# Pairing a minibinder with a charged strand

How can a small protein grip a surface where acidic and basic side chains sit side by side? This site on a putative ring-cleaving dioxygenase from Gammaproteobacteria has a strand running glutamate, arginine, glutamate, followed by a proline-containing loop. Water solvates such groups well, so a binder must compensate for any water it displaces.

Target sequence: MFKVTGIDHIVLRTSKLEQMLHFYRGILGCEIERETPANTGLIQLRAGSALIDIVTVDSKLGRMGGGPPTNKDNNLDHFCLQLKSISEEAIKQHLESHGIEAGSFSERYGAQGFGQSIYIQDPEGNTVELRSEQ

Starting minibinder: RGLLTIEEALRAVEENPEVRVIIYVYELGEEWGQIYVLSGEIARRVLLRARERLERGELRAVYIAIMGDMSEEEAAAEVQAAFEELKRR

Computed backbone of the complex, before any changes:
Amino acid sequence: MFKVTGIDHIVLRTSKLEQMLHFYRGILGCEIERETPANTGLIQLRAGSALIDIVTVDSKLGRMGGGPPTNKDNNLDHFCLQLKSISEEAIKQHLESHGIEAGSFSERYGAQGFGQSIYIQDPEGNTVELRSEQ
Amino acid sequence: RGLLTIEEALRAVEENPEVRVIIYVYELGEEWGQIYVLSGEIARRVLLRARERLERGELRAVYIAIMGDMSEEEAAAEVQAAFEELKRR
Repeated sequence: MFKVTGIDHIVLRTSKLEQMLHFYRGILGCEIERETPANTGLIQLRAGSALIDIVTVDSKLGRMGGGPPTNKDNNLDHFCLQLKSISEEAIKQHLESHGIEAGSFSERYGAQGFGQSIYIQDPEGNTVELRSEQ
Repeated sequence: RGLLTIEEALRAVEENPEVRVIIYVYELGEEWGQIYVLSGEIARRVLLRARERLERGELRAVYIAIMGDMSEEEAAAEVQAAFEELKRR
């Protein structure tokens, strides 16, 4: 039988590449690990044990998914990134210093059990949940 | 020259797992390379696969630089120059 040991990567499509790179790399600290030529359209960012793939909609890979993404009626509701141990106040300060609006922390169940987390939005309107590693 | 052979890069990542290498891989028929920035075991696996593919004639070229020995801009320039020279042959 199969045994899943984790999520290897997720793939986000975008028409706002530079804004998305600023958000995930510049603000969230996910460094670029792999770049393909622009007409292929894939850039892969390191997120701990997984990758966040960004695919441009006008590229070879991105055209397979249709037009630009919208933030309505999407099947993927959100995803959560676990941060190296950090206080709630430090998270809010960092987000505010980069002009990111964030809601309030709430207790939510995640892969490490119950803990505090907060939601933000990326430039494409994806909801990203942040929580501190225990 | 600042670019490394695959064997030199393999030794570098083996001797110091924290060293980061920039690897440019040019596929047959491609004018632009794929670029990896890696260290440790993942770097080793990518380098070994690139060596195997190069030996099988599946790649046009592989170029490697160590992060810190030259800037990313310097590495890109050296790689472009090497690739342009290769195309003239």

All structures and effects on binding here are computed from a model's assessment of the interface, and none is measured. Each mutant is made from, and compared with, the working design, meaning the best one so far.

## 1. What does Y36E do?

Binder Tyr36, on the second strand, lies against target Arg34.

Prediction: Binding is computed to be far weaker, and the model finds no reliable placement for the binder. Glutamate could pair with arginine in principle, but charge apparently cannot replace the ring.

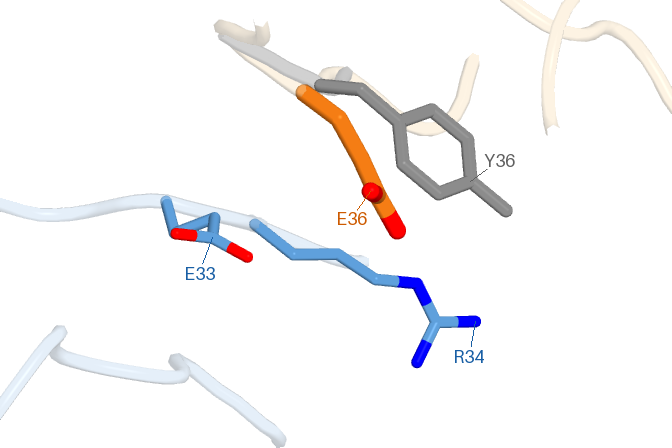
Y36E overlaid on the earlier pose near target Glu33 and Arg34, with the old side chain gray, the new one orange and target residues blue. In every panel, a dashed line is a polar contact in that particular model; the text goes by what most predictions agree on, which may be fewer bonds.

## 2. How does Y36F compare?

This substitution removes only the hydroxyl from the ring resting on target Arg34.

Prediction: Modelled binding is about the same, and Tyr36 stays. Phe36 also rests on Arg34, suggesting that the ring matters more than the hydroxyl.

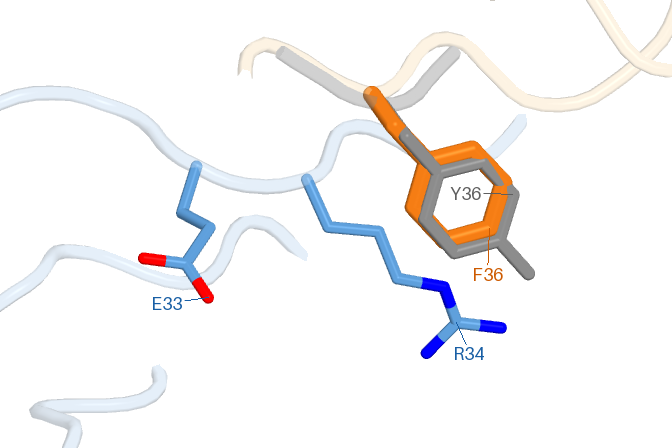
Y36F beside target Glu33 and Arg34.

## 3. What follows from I35M+Y36K?

Binder Ile35 shares a backbone hydrogen bond with target Glu35, while Tyr36 contacts target Arg34.

Prediction: The mutant is predicted to bind far worse, with no dependable docking. Lysine would put a positive charge beside Arg34 in place of the ring, though methionine's effect cannot be separated.

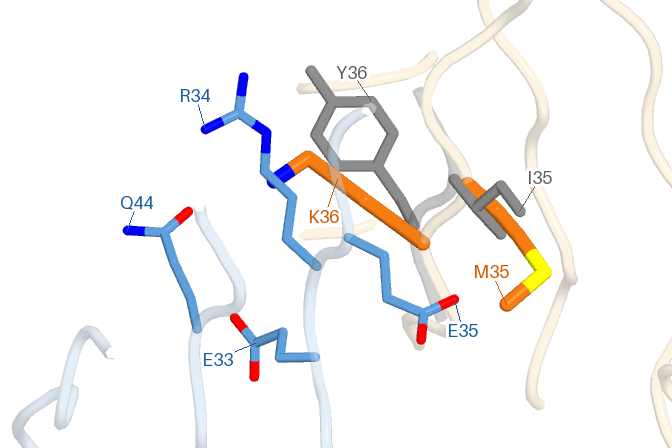
I35M+Y36K overlaid on the earlier pose, with target Glu33, Arg34, Glu35 and Gln44.

## 4. What about Y36L+I42V?

Binder Tyr36 leans on target Arg34, and Ile42, in the binder's second helix, grazes target Arg46.

Prediction: The pair is computed to be strongly unfavorable, leaving the binder's position uncertain. Leucine is hydrophobic but lacks a flat face for arginine to lie against, which may contribute.

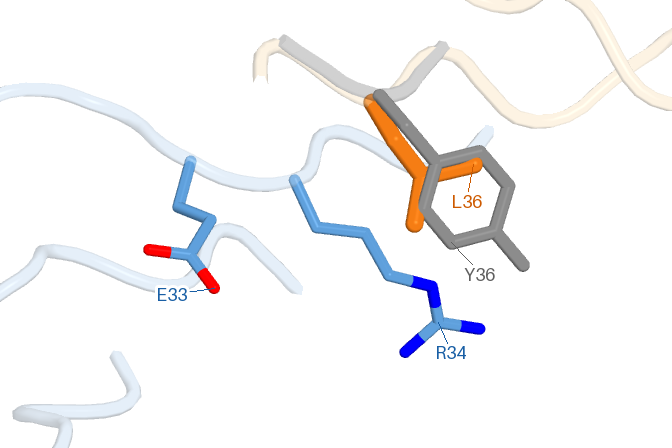
Y36L beside target Glu33 and Arg34.

## 5. How does I35V+Y36L fare?

Leucine again replaces the tyrosine on target Arg34, while valine shortens the residue whose backbone bonds to target Glu35.

Prediction: Predicted binding is weaker, and the complex is again poorly defined. Both leucine mutants point toward the missing ring, although neither isolates it.

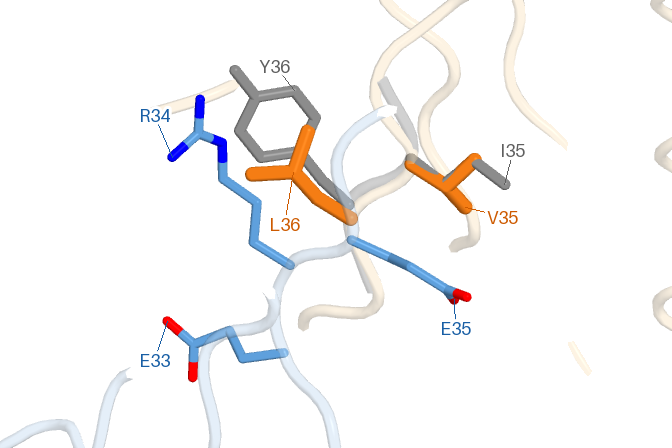
I35V+Y36L with target Glu33, Arg34 and Glu35.

## 6. What is the effect of W32E?

Trp32, in a binder loop, sits against target Pro37.

Prediction: This mutant is predicted to bind far better and becomes the working design. Glu32 still sits against Pro37, so that contact does not explain the gain. A polar side chain may simply suit this loop better. In this design, binder Tyr36 also hydrogen-bonds to target Arg34, and binder Gln34 rests on target Thr36.

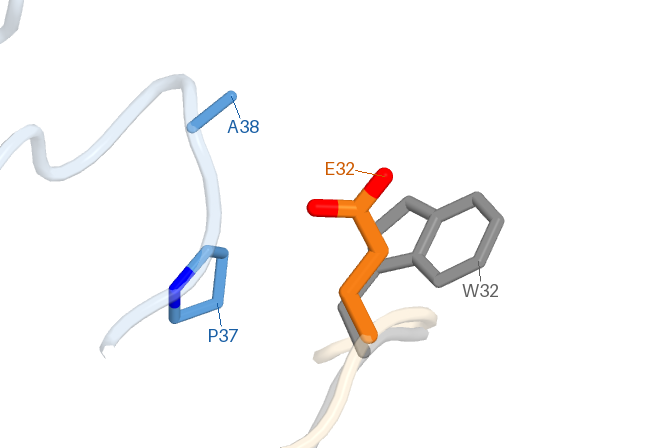
W32E beside target Pro37 and Ala38.

## 7. What does G33I do?

Binder Gly33, in the same loop, only brushes target Glu35 and Pro37.

Prediction: The substitution is computed to be unfavorable. Ile33 adds a glancing contact with target Thr36, but binder Gln34 no longer rests on that residue. Branching close to the backbone may shift the loop.

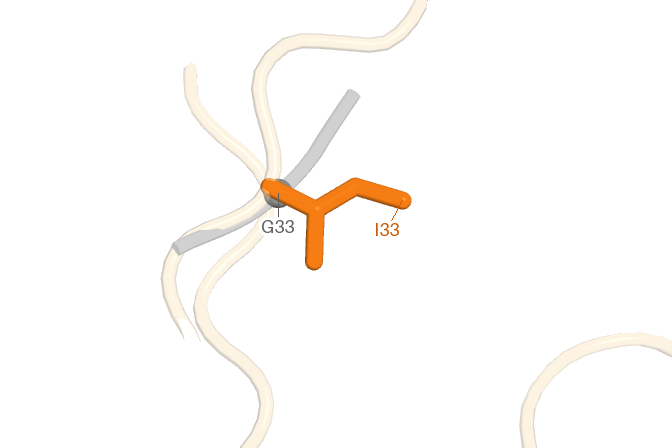
G33I, with no target residue near enough to draw.

## 8. How does Y36S compare?

Binder Tyr36 now both lies against target Arg34 and hydrogen-bonds to it.

Prediction: Predicted binding is much weaker, with no trustworthy arrangement of the partners. Serine keeps a hydroxyl but probably lacks the necessary reach and surface.

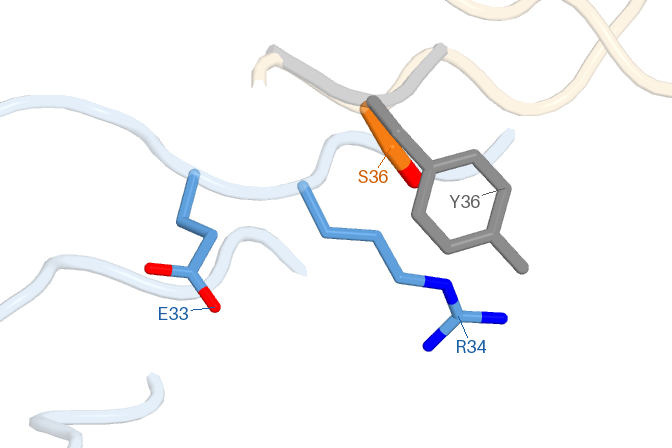
Y36S beside target Glu33 and Arg34.

## 9. What about G33W?

The largest side chain replaces the binder glycine that skims target Glu35 and Pro37.

Prediction: Computed binding is essentially unchanged, so Gly33 stays. Trp33 lightly touches target Glu35, Thr36 and Pro37, and binder Glu32 gains a hydrogen bond to the backbone of target Ala38. Bulk alone therefore seems not to explain the isoleucine result.

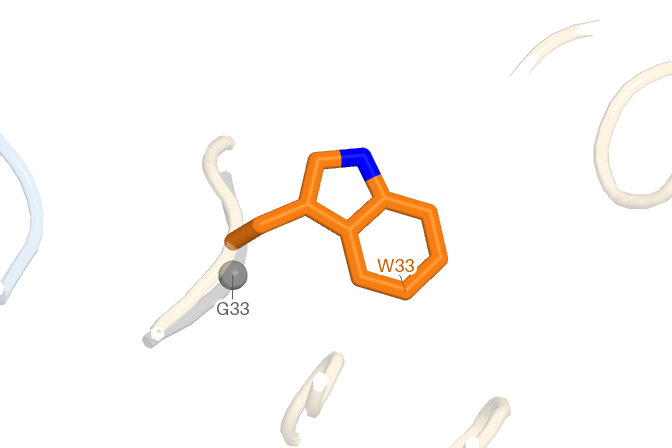
G33W, with no target residue near enough to draw.

## 10. What follows from L38Y?

Binder Leu38, on the second strand, nestles against target Glu33.

Prediction: The mutant is predicted to bind much worse and cannot be placed reliably. A long, rigid ring may not fit where leucine does.

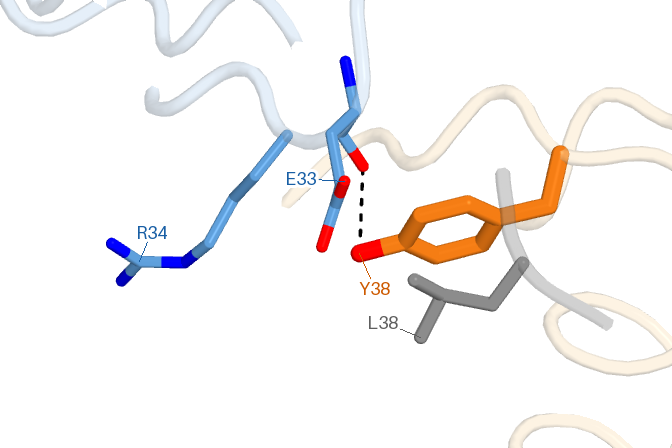
L38Y beside target Glu33 and Arg34.

## 11. How does I35Y+Y36D fare?

Binder Ile35 pairs with the backbone of target Glu35, and Tyr36 engages target Arg34.

Prediction: The combination is computed to be highly unfavorable, with no settled binding geometry. Losing the ring at position 36 could suffice, so the effect of Tyr35 is unknown.

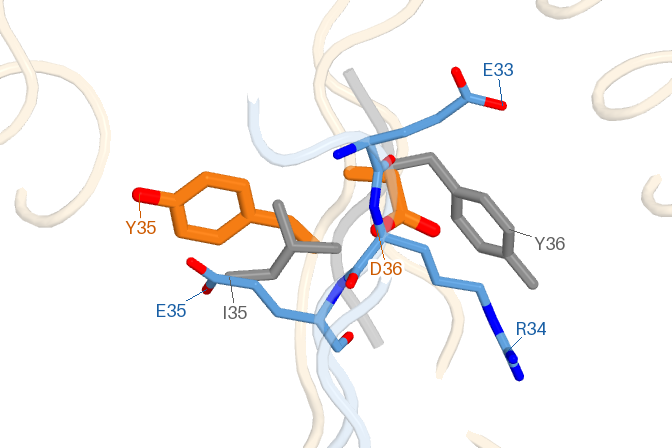
I35Y+Y36D overlaid on the earlier pose, with target Glu33, Arg34 and Glu35.

## 12. What does E32Y+I35N do?

Binder Glu32 contacts target Pro37, while Ile35 bonds through its backbone to target Glu35.

Prediction: Predicted binding is far weaker. Both contacts survive, so they do not explain the drop. An aromatic residue at position 32 may undo the earlier gain, or asparagine may support a strand less well than isoleucine.

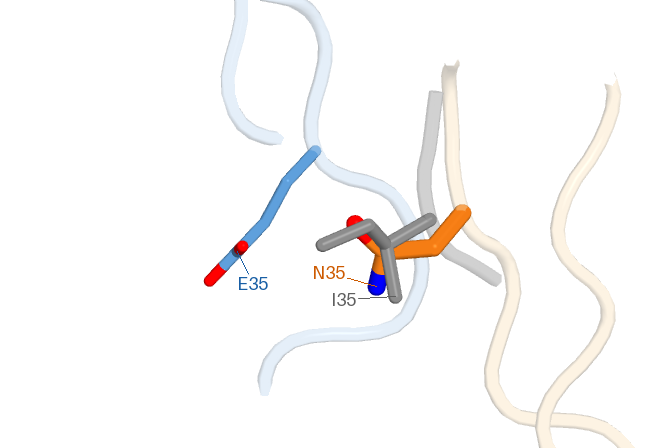
I35N beside target Glu35.

## 13. What is the effect of E32K+Q34I?

Binder Glu32 meets target Pro37, and Gln34 hydrogen-bonds to target Arg34 while resting on Thr36.

Prediction: This mutant is predicted to bind far worse, and its placement is unresolved. Isoleucine's side chain cannot form that hydrogen bond, and lysine reverses the charge at position 32. Either could be responsible.

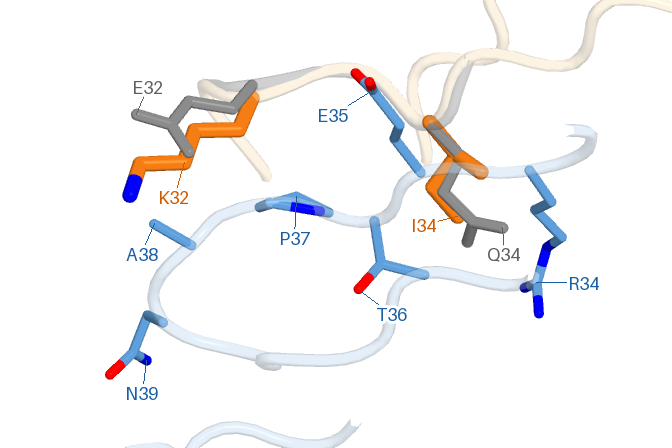
E32K+Q34I overlaid on the earlier pose, with target Arg34, Glu35, Thr36, Pro37, Ala38 and Asn39.

## 14. How does Y36D compare on its own?

Aspartate replaces the binder tyrosine that covers and hydrogen-bonds to target Arg34.

Prediction: The substitution is computed to be strongly unfavorable, yielding no convincing complex. As with glutamate, an opposite charge seems a poor trade for an aromatic face.

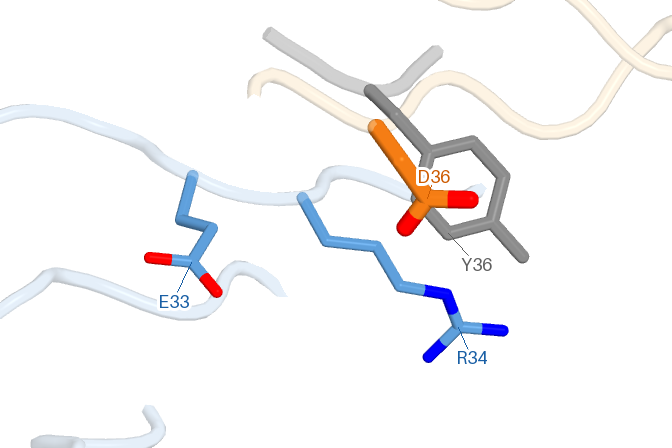
Y36D beside target Glu33 and Arg34.

## 15. What about L38E?

Glutamate replaces the binder leucine lying against target Glu33.

Prediction: Modelled binding is much weaker, and the docking becomes uncertain. The substitution probably sacrifices nonpolar contact while bringing two acids together.

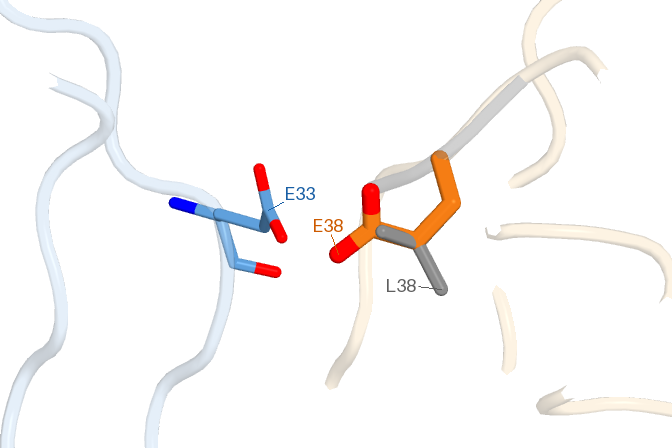
L38E overlaid on the earlier pose, beside target Glu33.

## 16. What follows from G33P+Q34E?

Binder Gly33 grazes target Glu35 and Pro37, while Gln34 hydrogen-bonds to target Arg34 and contacts Thr36.

Prediction: Predicted binding is stronger, and both substitutions join the working design. Glu34 forms a salt bridge with Arg34 and stays against Thr36, while Pro33 keeps the same light contacts. Charge pairing is a plausible cause, but proline may also stiffen the loop, and neither is tested alone.

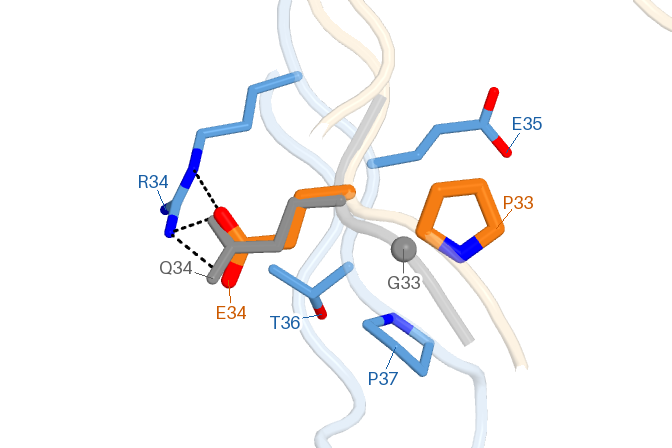
G33P+Q34E with target Arg34, Glu35, Thr36 and Pro37.

## 17. What does E34R+Y36F do?

Binder Glu34 and Tyr36 both hold target Arg34, the first by a salt bridge and the second by packing and a hydrogen bond.

Prediction: The mutant is predicted to bind much worse, with no reliable orientation. Since Y36F was neutral in an earlier background, suspicion falls on placing arginine opposite arginine.

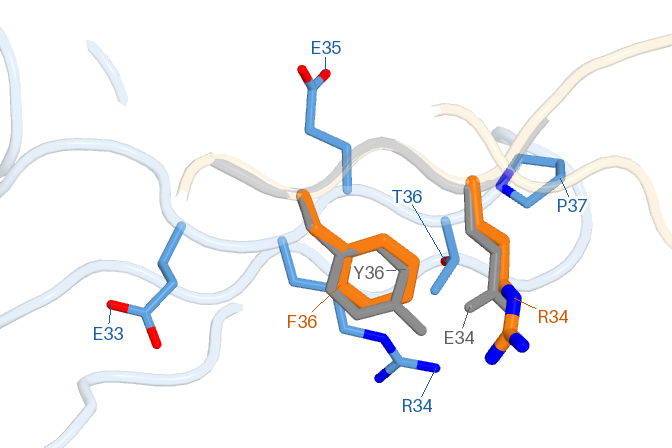
E34R+Y36F overlaid on the earlier pose, with target Glu33, Arg34, Glu35, Thr36 and Pro37.

## 18. How does V37H+I42R fare?

Binder Val37 shares a backbone hydrogen bond with target Glu33, and Ile42 just reaches target Glu33 and Arg46.

Prediction: The pair is computed to be favorable and is carried forward. His37 keeps the backbone bond, and Arg42 lies against target Arg46 despite their like charges. Binder Glu72 also comes near target Glu35, another like-charge pairing. Arginines can stack, so added packing may outweigh repulsion, but neither substitution can be credited alone.

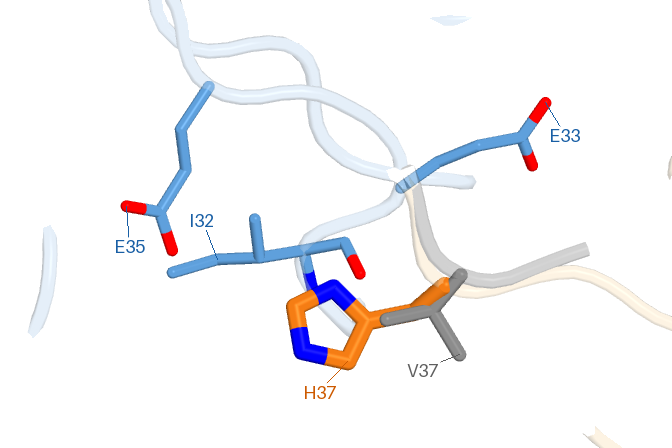
V37H with target Ile32, Glu33 and Glu35.

## 19. What is the effect of H37R?

Binder His37 bonds to target Glu33, backbone to backbone.

Prediction: The mutant is predicted to bind better and becomes the working design. Arg37 retains that bond, rests on target Ile32 and forms a salt bridge with target Glu35. Binder Glu72 is no longer close to Glu35. The long, positive side chain probably helps by supplying both packing and a complementary charge.

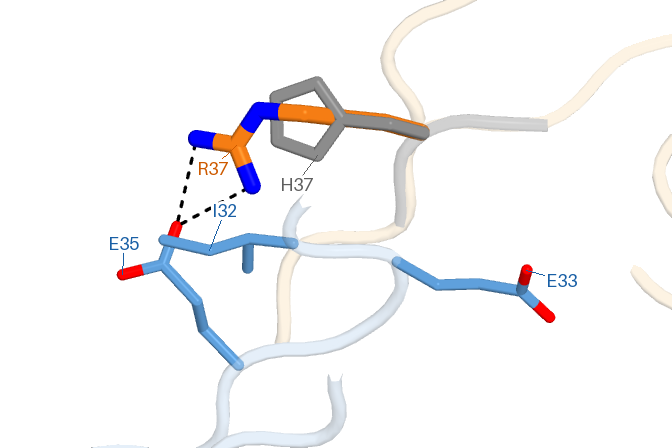
H37R with target Ile32, Glu33 and Glu35.

## Which design ranks highest?

The best design carries W32E+G33P+Q34E+V37R+I42R. It is predicted to bind far better than the start, and its interface is modelled with confidence.

Final sequence: RGLLTIEEALRAVEENPEVRVIIYVYELGEEEPEIYRLSGERARRVLLRARERLERGELRAVYIAIMGDMSEEEAAAEVQAAFEELKRR

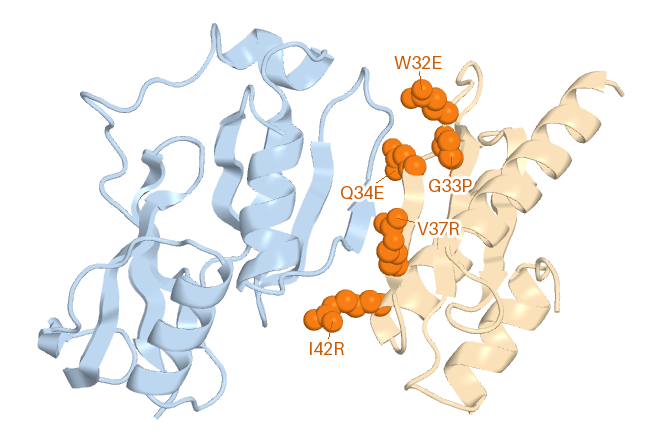
The final complex, with the target pale blue, the binder pale orange and side chains that differ from the start as orange spheres.

## What does this target want from a binder?

The predictions favor a strand that pairs with the target's own, using backbone hydrogen bonds from binder positions 35 and 37 to target Glu35 and Glu33. Isoleucine remains at 35, although its alternatives appear only alongside other substitutions.

Along that strand, the favored partners for target Arg34 are an aromatic ring at binder position 36 and glutamate at 34, the latter tested together with Pro33. Arginine at 37 suits target Ile32 and Glu35, and leucine at 38 suits target Glu33. At the edges, binder Glu32 contacts target Pro37 and the Ala38 backbone, while binder Arg42 lies against target Arg46, its separate contribution unknown.

The predictions disfavor nonaromatic residues at binder position 36, even acidic ones, as well as tyrosine or glutamate at 38, tryptophan at 32, isoleucine at 33 and probably a positive charge at 34. Matching charges appears to help when the strand pairing and packing are preserved.